Side-chain preferences of a minibinder against nuclear transport factor 2A

A histidine projects from the first helix of nuclear transport factor 2A of land plants, offering a ring that can both pack against side chains and form hydrogen bonds. Around it lies a mixture of small hydrophobic and polar residues, which a helical minibinder of 93 residues faces mainly with its third and fourth helices.

Target sequence: MDPDAVAKAFVEHYYSTFDANRPGLVSLYQEGSMLTFEGQKIQGSQNIVAKLTGLPFQQCKHNITTVDCQPSGPAGGMLVFVSGNLQLAGEQHALKFSQMFHLISNQGNYYVFNDIFRLNYA

Starting binder sequence: GYYGVDYEEIERLVDEVAEKVERGEEVSEETKERLKEALRALMRAATLALRDLEASRAYNGLILRVLVLHYKLLGYSREEREEFYREYYEALQ

A model of the two together, with the target as the first chain:
């Protein structure tokens, strides 16, 4: 398994799904998954996607600047750190963001187990 | 769930291609096209299966495996990546 190829493929798929079909993100999370979104902790795939679909982001585009990854422990997990810009429809300036995914492998599939999203104001 | 795809057939295709990639063997253009068709089918199935989490997670797992293989095999051009996701967006209609 090439961690860089996996991370890039995952990031591309995650944000394309977010921007085009946000409810489809539910299949990338599990019941044990946790999202911290701007400090708010949400647990469970259904609750996480409910949060994300409820954001005041009618149309948005994630433009990815950097993707870093590294293995997380001996069990085949992976940390993925993303930085980029979030362009919201009707807004003149994109918002800078950072996001960390902890991907875990289960029966050959990768899922988001931990997810931390932060808008970068400074 | 079924959702218009033969999951096991696609999984066998993906396994076969993954082994060739690991061994540095060439993958025919015909096989690369079969992977593109599989990607389209899986993306549609995952969307249709939104309320069937077990099925949609299985399809999404294969989607990721196919995308990794395309990344390795094609040396992905920007146009090819955009084409894959354009098909995905159209399937949501």
């Amino acid at each position: 398994m090439d961690p860089d190829a996996v991370a890039k493929a995952f990031v591309e798929h995650y944000y394309s799904t977010f921007d085009a079909n946000r409810p489809g993100l539910v299949s990338l999370y599990q019941e044990g998954s946790m999202l911290t979104f701007e400090g708010q902790k949400i647990q469970g795939s259904q609750n996480i996607v409910a949060k994300l679909t409820g954001l005041p982001f009618q149309q948005c585009k994630h433009n990815i600047t950097t993707v870093d990854c590294q293995p997380s422990g001996p069990a085949g997990g992976m940390l993925v750190f993303v930085s980029g810009n979030l362009q919201l429809a009707g807004e003149q300036h994109a918002l800078k963001f950072s996001q960390m995914f902890h991907l875990i492998s289960n029966q050959g599939n990768y899922y988001v187990f931990n997810d931390i999203f932060r808008l970068n104001y400074a | 769930g079924y959702y218009g795809v033969d999951y096991e057939e696609i999984e066998r295709l993906v396994d076969e291609v993954a082994e060739k990639v690991e061994r540095g063997e060439e993958v025919s253009e015909e096989t690369k096209e079969r992977l593109k068709e599989a990607l389209r089918a899986l993306m549609r199935a995952a969307t249709l299966a939104l309320r069937d989490l077990e099925a949609s997670r299985a399809y999404n797992g294969l989607i990721l495996r196919v995308l990794v293989l395309h990344y390795k095999l094609l040396g992905y051009s920007r146009e090819e990546r955009e084409e894959f996701y354009r098909e995905y967006y159209e399937a949501l209609q």

All structures and outcomes are computed rather than measured, each effect coming from a comparison of predicted interfaces. Every design is built on and compared with the working design, the best one so far. Mutations always belong to the binder, and target residues are marked as such.

1. Asn60Trp and Gly61Leu enlarge neighbours on helix 3. Asn60 hydrogen-bonds to target His13 and rests against target Leu28, while Gly61 grazes target Asn109. The design comes out behind in the prediction. No reliable binding geometry emerges, perhaps because the added bulk cannot be accommodated or the hydrogen bond is missed.

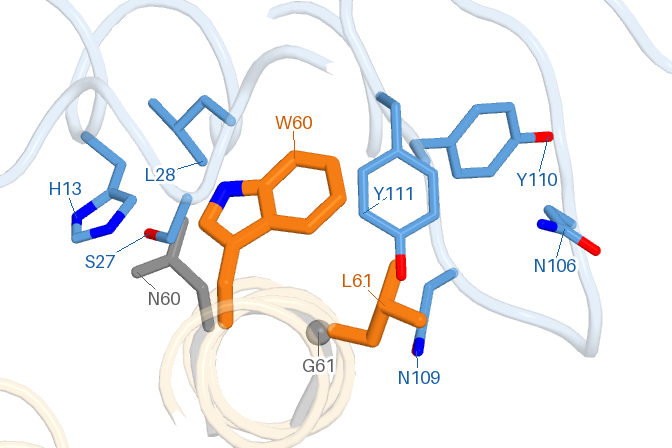
Asn60Trp and Gly61Leu laid onto the earlier pose near target His13, Leu28 and Asn109, with old side chains gray, new ones orange and target residues blue. Here and below, any dashes link polar atoms that lie close in one sampled model; only those that persist from model to model count as bonds in the text.

2. Ile10Leu, His70Met, Tyr76Phe and Leu92Ala are made together. Of the old residues, only Leu92 on helix 4 steadily touches the target, at Ala20. The prediction puts this design ahead, and all four mutations are kept. None of the new residues holds a steady contact, although binder Arg57 gains a salt bridge to target Glu31. The contacts do not reveal which mutation helps.

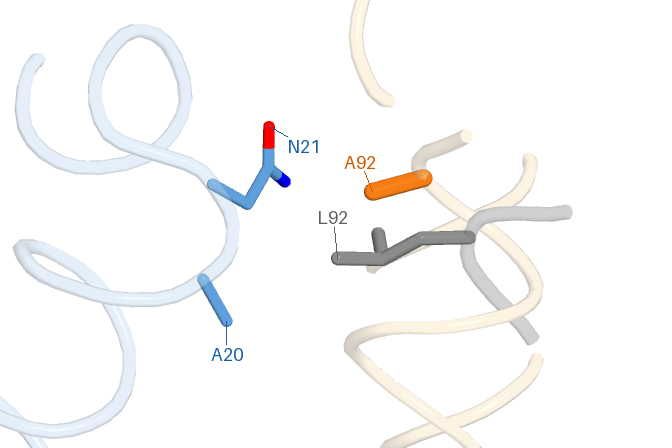
Leu92Ala beside target Ala20 and Asn21.

3. Arg57Ile and Val68Ser alter helix 3. Arg57 lies against target Ser27, pairs with target Glu31 and hydrogen-bonds to the target's Ser45 and Tyr29 backbone; Val68 covers target Ala5 and Val6. This design falls behind. Ile57 retains only target Ser27, and Ser68 only target Val6, so lost polar bonds, lost hydrophobic cover or both may be responsible.

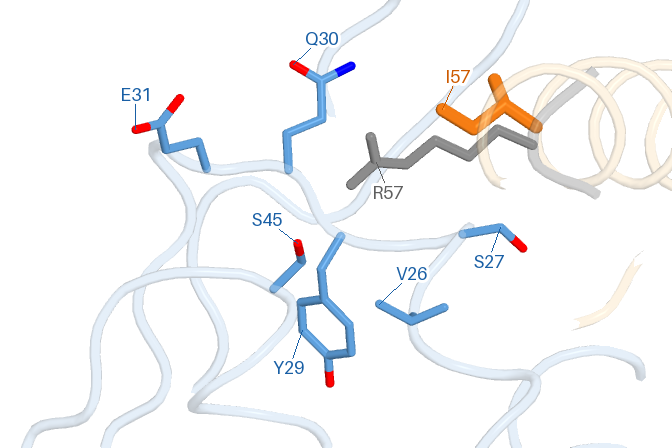
Arg57Ile among target Ser27, Tyr29, Glu31 and Ser45.

4. Val68Leu and Lys72Leu replace residues that both touch target Ala5, the valine also meeting target Val6. The pair comes out behind the working design. Both leucines preserve these contacts, Leu68 reaches target Met1, and binder Tyr89 gains a hydrogen bond to target Gln59, so the contacts leave the setback unexplained.

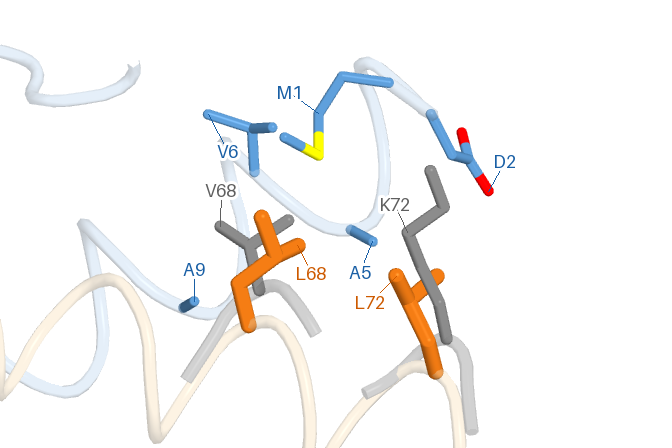
Val68Leu and Lys72Leu near target Met1, Ala5 and Val6.

5. Leu50Asn, Tyr71Lys, Tyr85Leu and Tyr89Val span the interface. On the target, the loop residue Leu50 touches Pro23 and Gly24. Tyr71 meets target Lys8, Tyr85 hydrogen-bonds to target His13 and touches target Ser16, and Tyr89 covers target Ala20. In the prediction, the combination lands behind. Asn50 hydrogen-bonds to target Asn21, Lys71 pairs with target Glu12, Leu85 meets target Ser16 and Asp19, and Val89 keeps target Ala20. The new polar links may not repay the loss of aromatic surface.

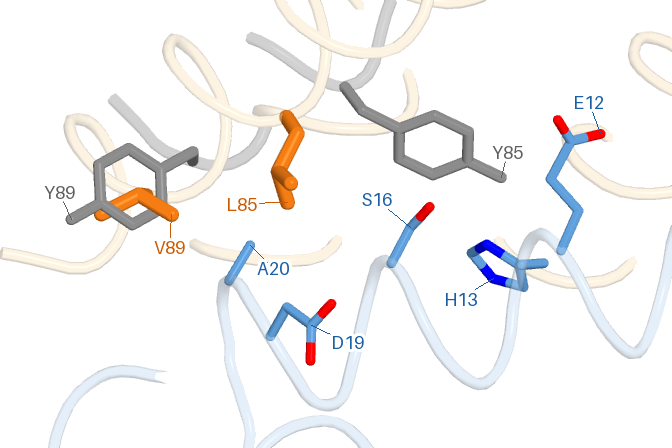
Tyr85Leu and Tyr89Val along target His13, Ser16, Asp19 and Ala20.

6. Arg57Asn shortens the side chain reaching target Tyr29 and Glu31, and Asn60Met removes the amide bonded to target His13 and Ser27. The design comes out far behind. It cannot be placed reliably on the target, which suggests that one or both sets of polar contacts help to position helix 3.

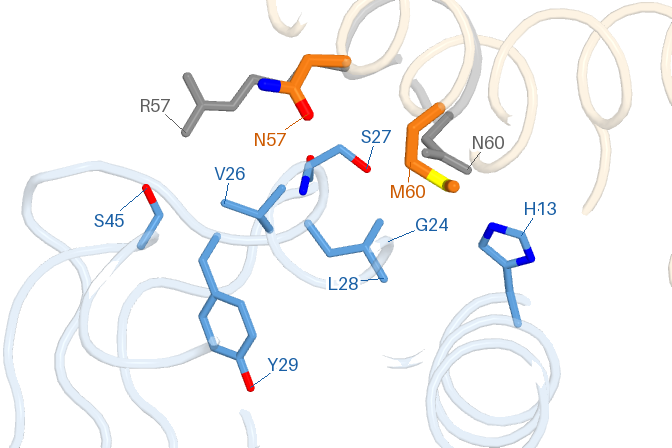
Arg57Asn and Asn60Met laid onto the earlier pose near target His13, Ser27 and Tyr29.

7. Arg57Leu replaces the same arginine, while Leu67Phe changes a residue lying against target His13. The prediction leaves this design far behind, with no dependable placement. Leucine cannot reproduce the arginine's hydrogen bonds, and phenylalanine might crowd the histidine, but these explanations cannot be separated.

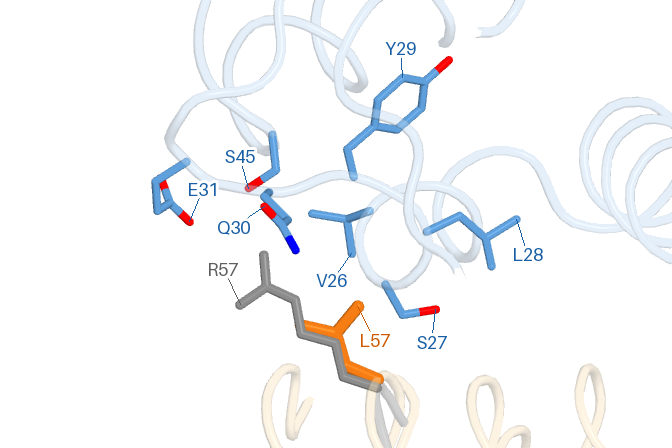
Arg57Leu laid onto the earlier pose near target Ser27, Tyr29 and Glu31.

8. Thr47Val on helix 2 and Arg78Lys on helix 4 change residues with no steady target contact. The result comes out ahead and becomes the working design. Val47 only brushes target Asn21, but binder Leu67 gains target Ala9 and binder Tyr88 hydrogen-bonds to target Thr17, hinting at an indirect benefit. Binder Arg57 loses its links to target Glu31 and Ser45, which therefore seem dispensable.

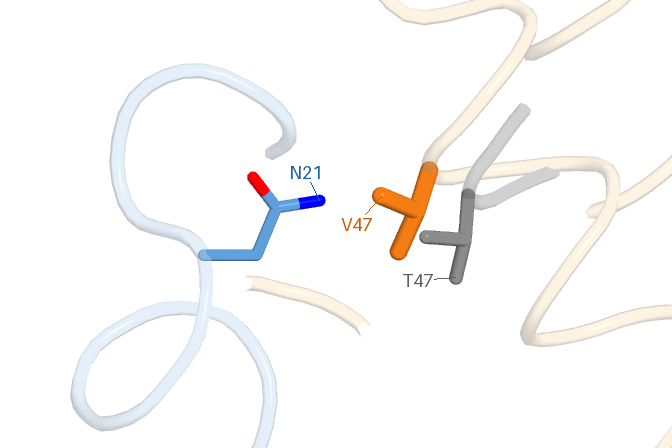
Thr47Val beside target Asn21.

9. Leu50Thr alone changes the loop residue resting on target Pro23. It moves the design ahead in the prediction and is carried forward. Thr50 keeps the proline contact and hydrogen-bonds to target Asn21, while binder Ala92 settles against target Ala20. Threonine probably suits this spot because it offers both a methyl group for packing and a hydroxyl for the target's amide.

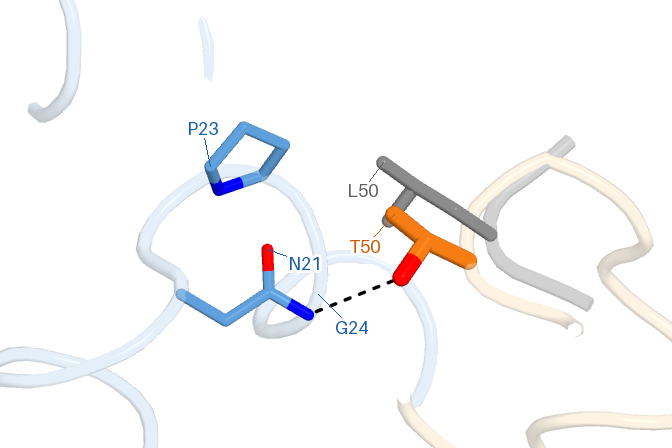
Leu50Thr beside target Asn21, Pro23 and Gly24.

10. Ile63His and Ala92Phe introduce rings where Ile63 touches target His13 and Ala92 lies against target Ala20 and Asn21. This design ends up far behind. No trustworthy arrangement of the complex is found; crowding at position 92 and unwelcome polarity at position 63 are both plausible causes.

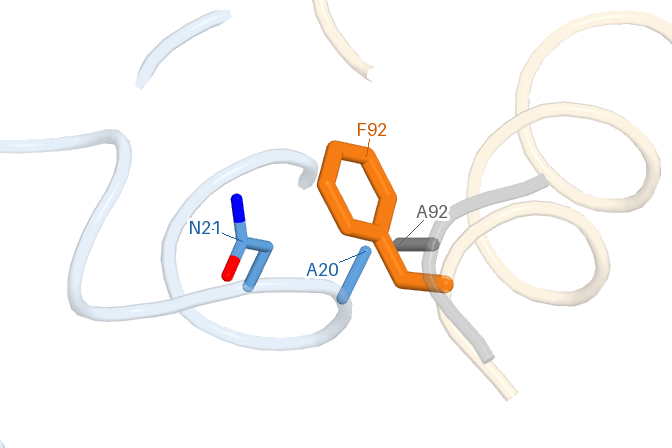
Ala92Phe beside target Ala20 and Asn21.

11. Lys72Gln removes the charge from a helix 3 residue that just reaches target Asp2. The prediction is about level, and the lysine stays. Gln72 packs against that aspartate, binder Tyr71 gains target Ala5, and binder Leu64 loses target Phe10. A positive charge here appears to matter little.

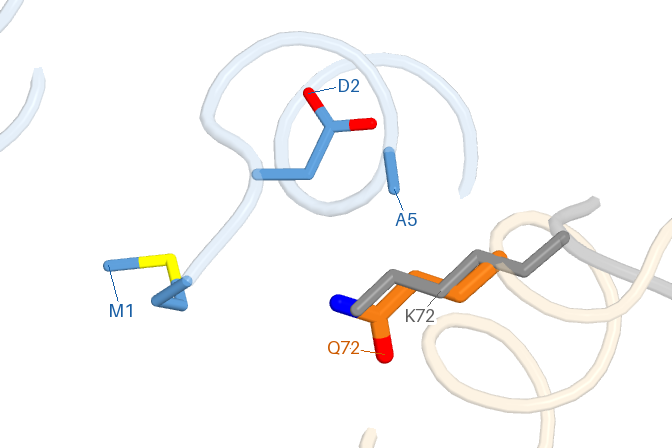
Lys72Gln near target Met1, Asp2 and Ala5.

12. Arg81Tyr replaces the helix 4 residue that forms a salt bridge with target Glu12. The design comes out neither clearly ahead nor behind and is not adopted. Tyr81 only skims the glutamate, while binder Tyr71 gains target Ala5. The salt bridge seems to contribute little, as is common when water competes for the charges.

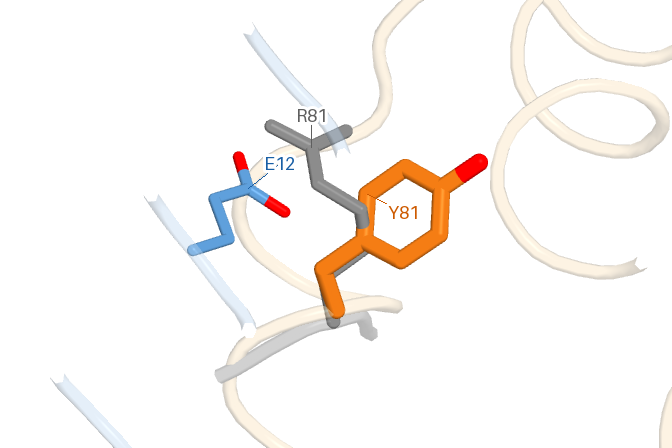
Arg81Tyr beside target Glu12.

13. Leu10Ile and Ala92Leu restore two starting residues. Leu10 on helix 1 has no steady target contact, whereas Ala92 touches target Ala20 and Asn21. The prediction places the design far behind. Leu92 holds neither contact, and binder Tyr88 loses target His13, Ser16 and Thr17. The larger residue may displace the end of helix 4, although an effect of Ile10 on the fold cannot be excluded.

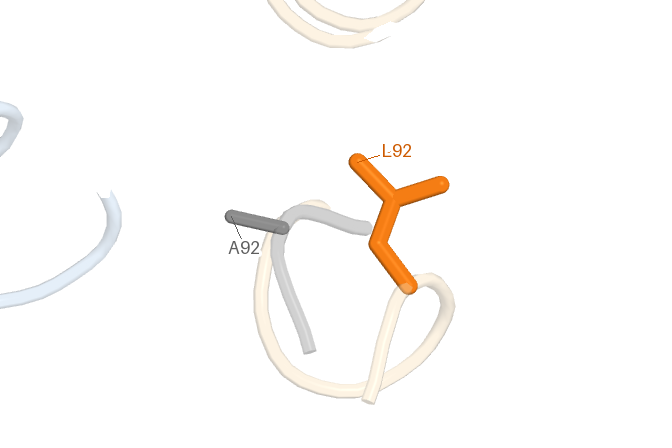
Ala92Leu, with the old binder laid onto the new pose and no target residue close enough to draw.

14. Ser56Ala and Leu67Gln fall on helix 3, where Ser56 grazes target Ser27 and Leu67 packs against target Ala9 and His13. Together they put the design far behind. Ala56 keeps the light contact, but Gln67 retains only the target's alanine. Lost hydrophobic packing against the histidine is the likelier cause, though it is not isolated.

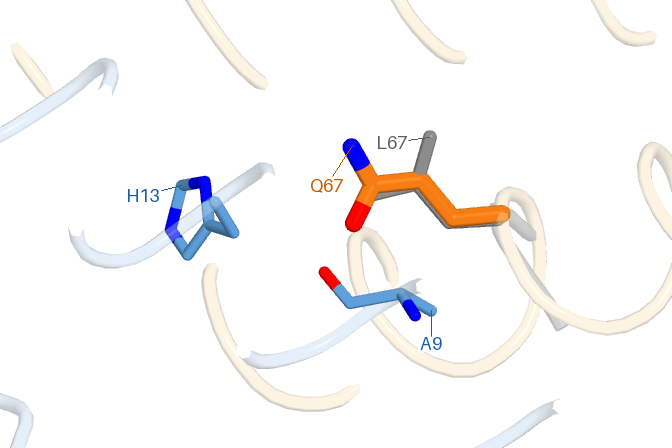
Leu67Gln beside target Ala9 and His13.

15. Gly61Lys adds a side chain where glycine brushes target Asn109, and Ile63Val trims a residue touching target His13. The design finishes about level, so neither is kept. Val63 still meets the histidine, while Lys61 hydrogen-bonds to the backbone of target Gln107 and lies along target Gly108 and Asn109. Binder Arg57 leaves target Ser27 and Tyr29 and gains a backbone hydrogen bond with target Asn109, so gains and losses may cancel.

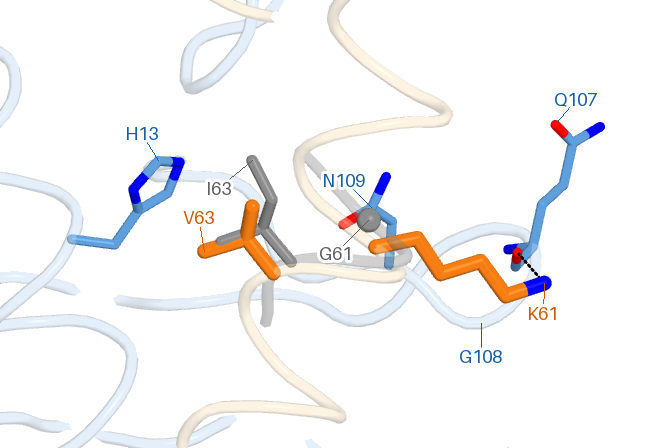
Gly61Lys and Ile63Val near target His13, Gln107, Gly108 and Asn109.

16. Thr50Ser and Asn60Leu change two hydrogen-bonding residues: Thr50 engages target Asn21 and Pro23, and Asn60 engages target His13, Ser27 and Leu28. The design drops far behind in the prediction. Ser50 has no steady contact, and Leu60 packs against target Ser27 and Leu28 without hydrogen bonds. Since leucine is close to asparagine in size, any cost at position 60 probably reflects the missing amide.

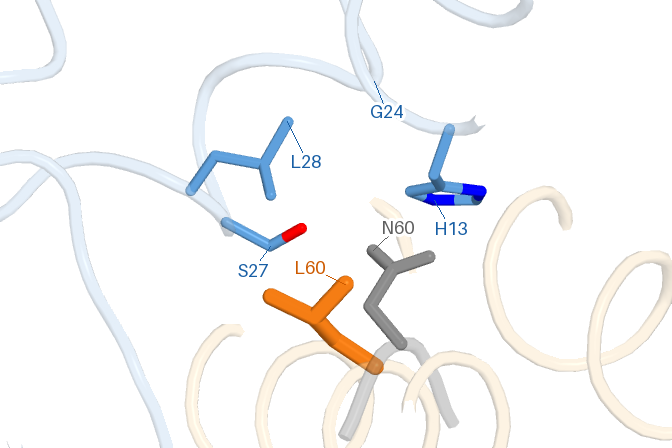
Asn60Leu among target His13, Ser27 and Leu28.

17. Glu33Arg on helix 2 and Leu74Pro in the loop after helix 3 replace residues without steady target contacts. This design comes out ahead, and both mutations are retained. Neither new residue engages the target, although binder Lys72 now rests on target Ala5. Proline might stiffen the loop, but the contacts do not establish a cause.

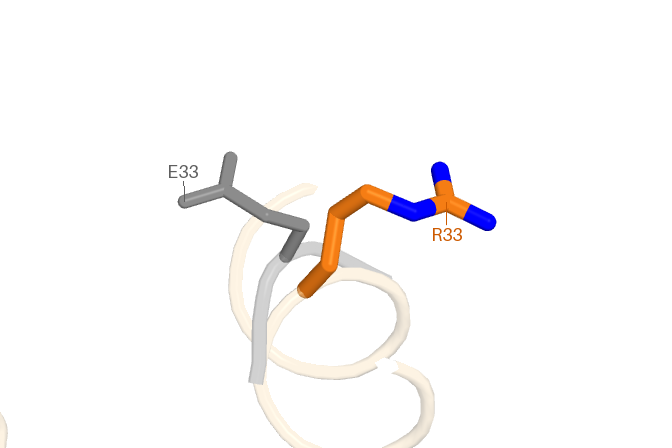
Glu33Arg, with no target residue close enough to draw.

18. Thr50Ser is now paired with Gln93Trp. Thr50 contacts target Asn21 and Pro23, and the terminal Gln93 grazes target Ala20. The prediction ranks the pair far behind. Ser50 again loses its contacts, Trp93 merely brushes target Gln59, and helix 4 changes partners, with binder Tyr88 leaving target His13 and Ser16. Both serine designs suggest that threonine's methyl group matters, but each carries another mutation.

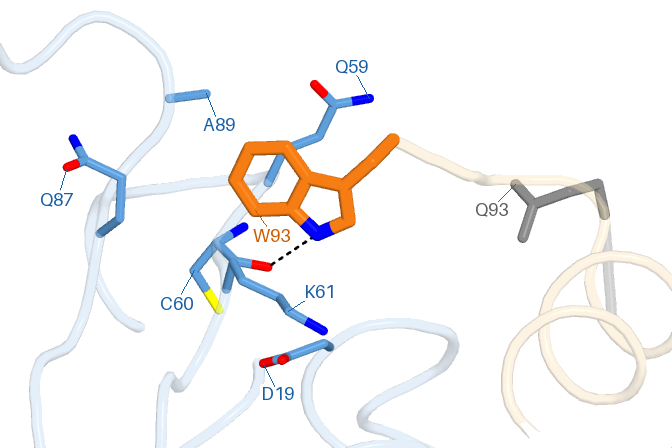
Gln93Trp near target Asp19 and Gln59, with the old binder laid onto the new pose.

The best design overall is design 17, which comes out far ahead of the start and has a confidently predicted interface. It carries Ile10Leu, Glu33Arg, Thr47Val, Leu50Thr, His70Met, Leu74Pro, Tyr76Phe, Arg78Lys and Leu92Ala.

Final binder sequence: GYYGVDYEELERLVDEVAEKVERGEEVSEETKRRLKEALRALMRAAVLATRDLEASRAYNGLILRVLVLMYKLPGFSKEEREEFYREYYEAAQ

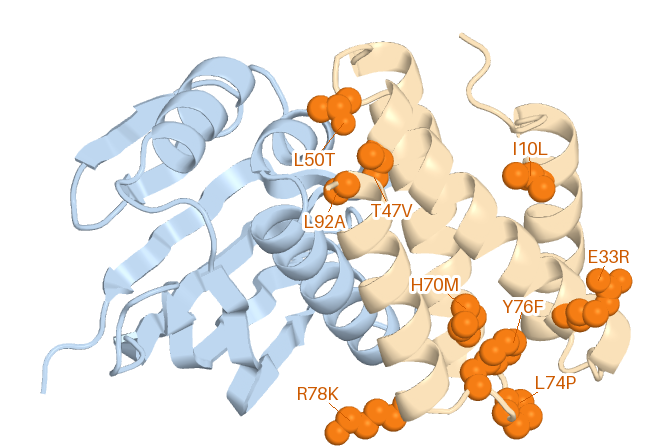
The final complex, with the target pale blue, the binder pale orange and side chains that differ from the start as orange spheres.

The predictions favor a binder that surrounds target His13 with a hydrogen-bonding asparagine at position 60 and aliphatic side chains at 63 and 67. Binder Leu64 and Val68 extend this hydrophobic strip over target Ala5, Val6, Ala9 and Phe10, while Arg57 reaches the backbone of target Tyr29. Threonine at position 50, contacting target Asn21 and Pro23, is the only gain traced to a single mutation; most other preferences are inferred from combined changes. Tyrosines at binder positions 71, 85, 88 and 89 line the target's first helix, and a small residue at 92 fits against target Ala20.

Charge at binder positions 72 and 81 appears optional. The changes to avoid, on this computed evidence, are hydrophobic replacements at 60, shorter side chains at 57, serine at 50, polar residues in the aliphatic strip, removal of several tyrosines at once, and added bulk at the end of helix 4.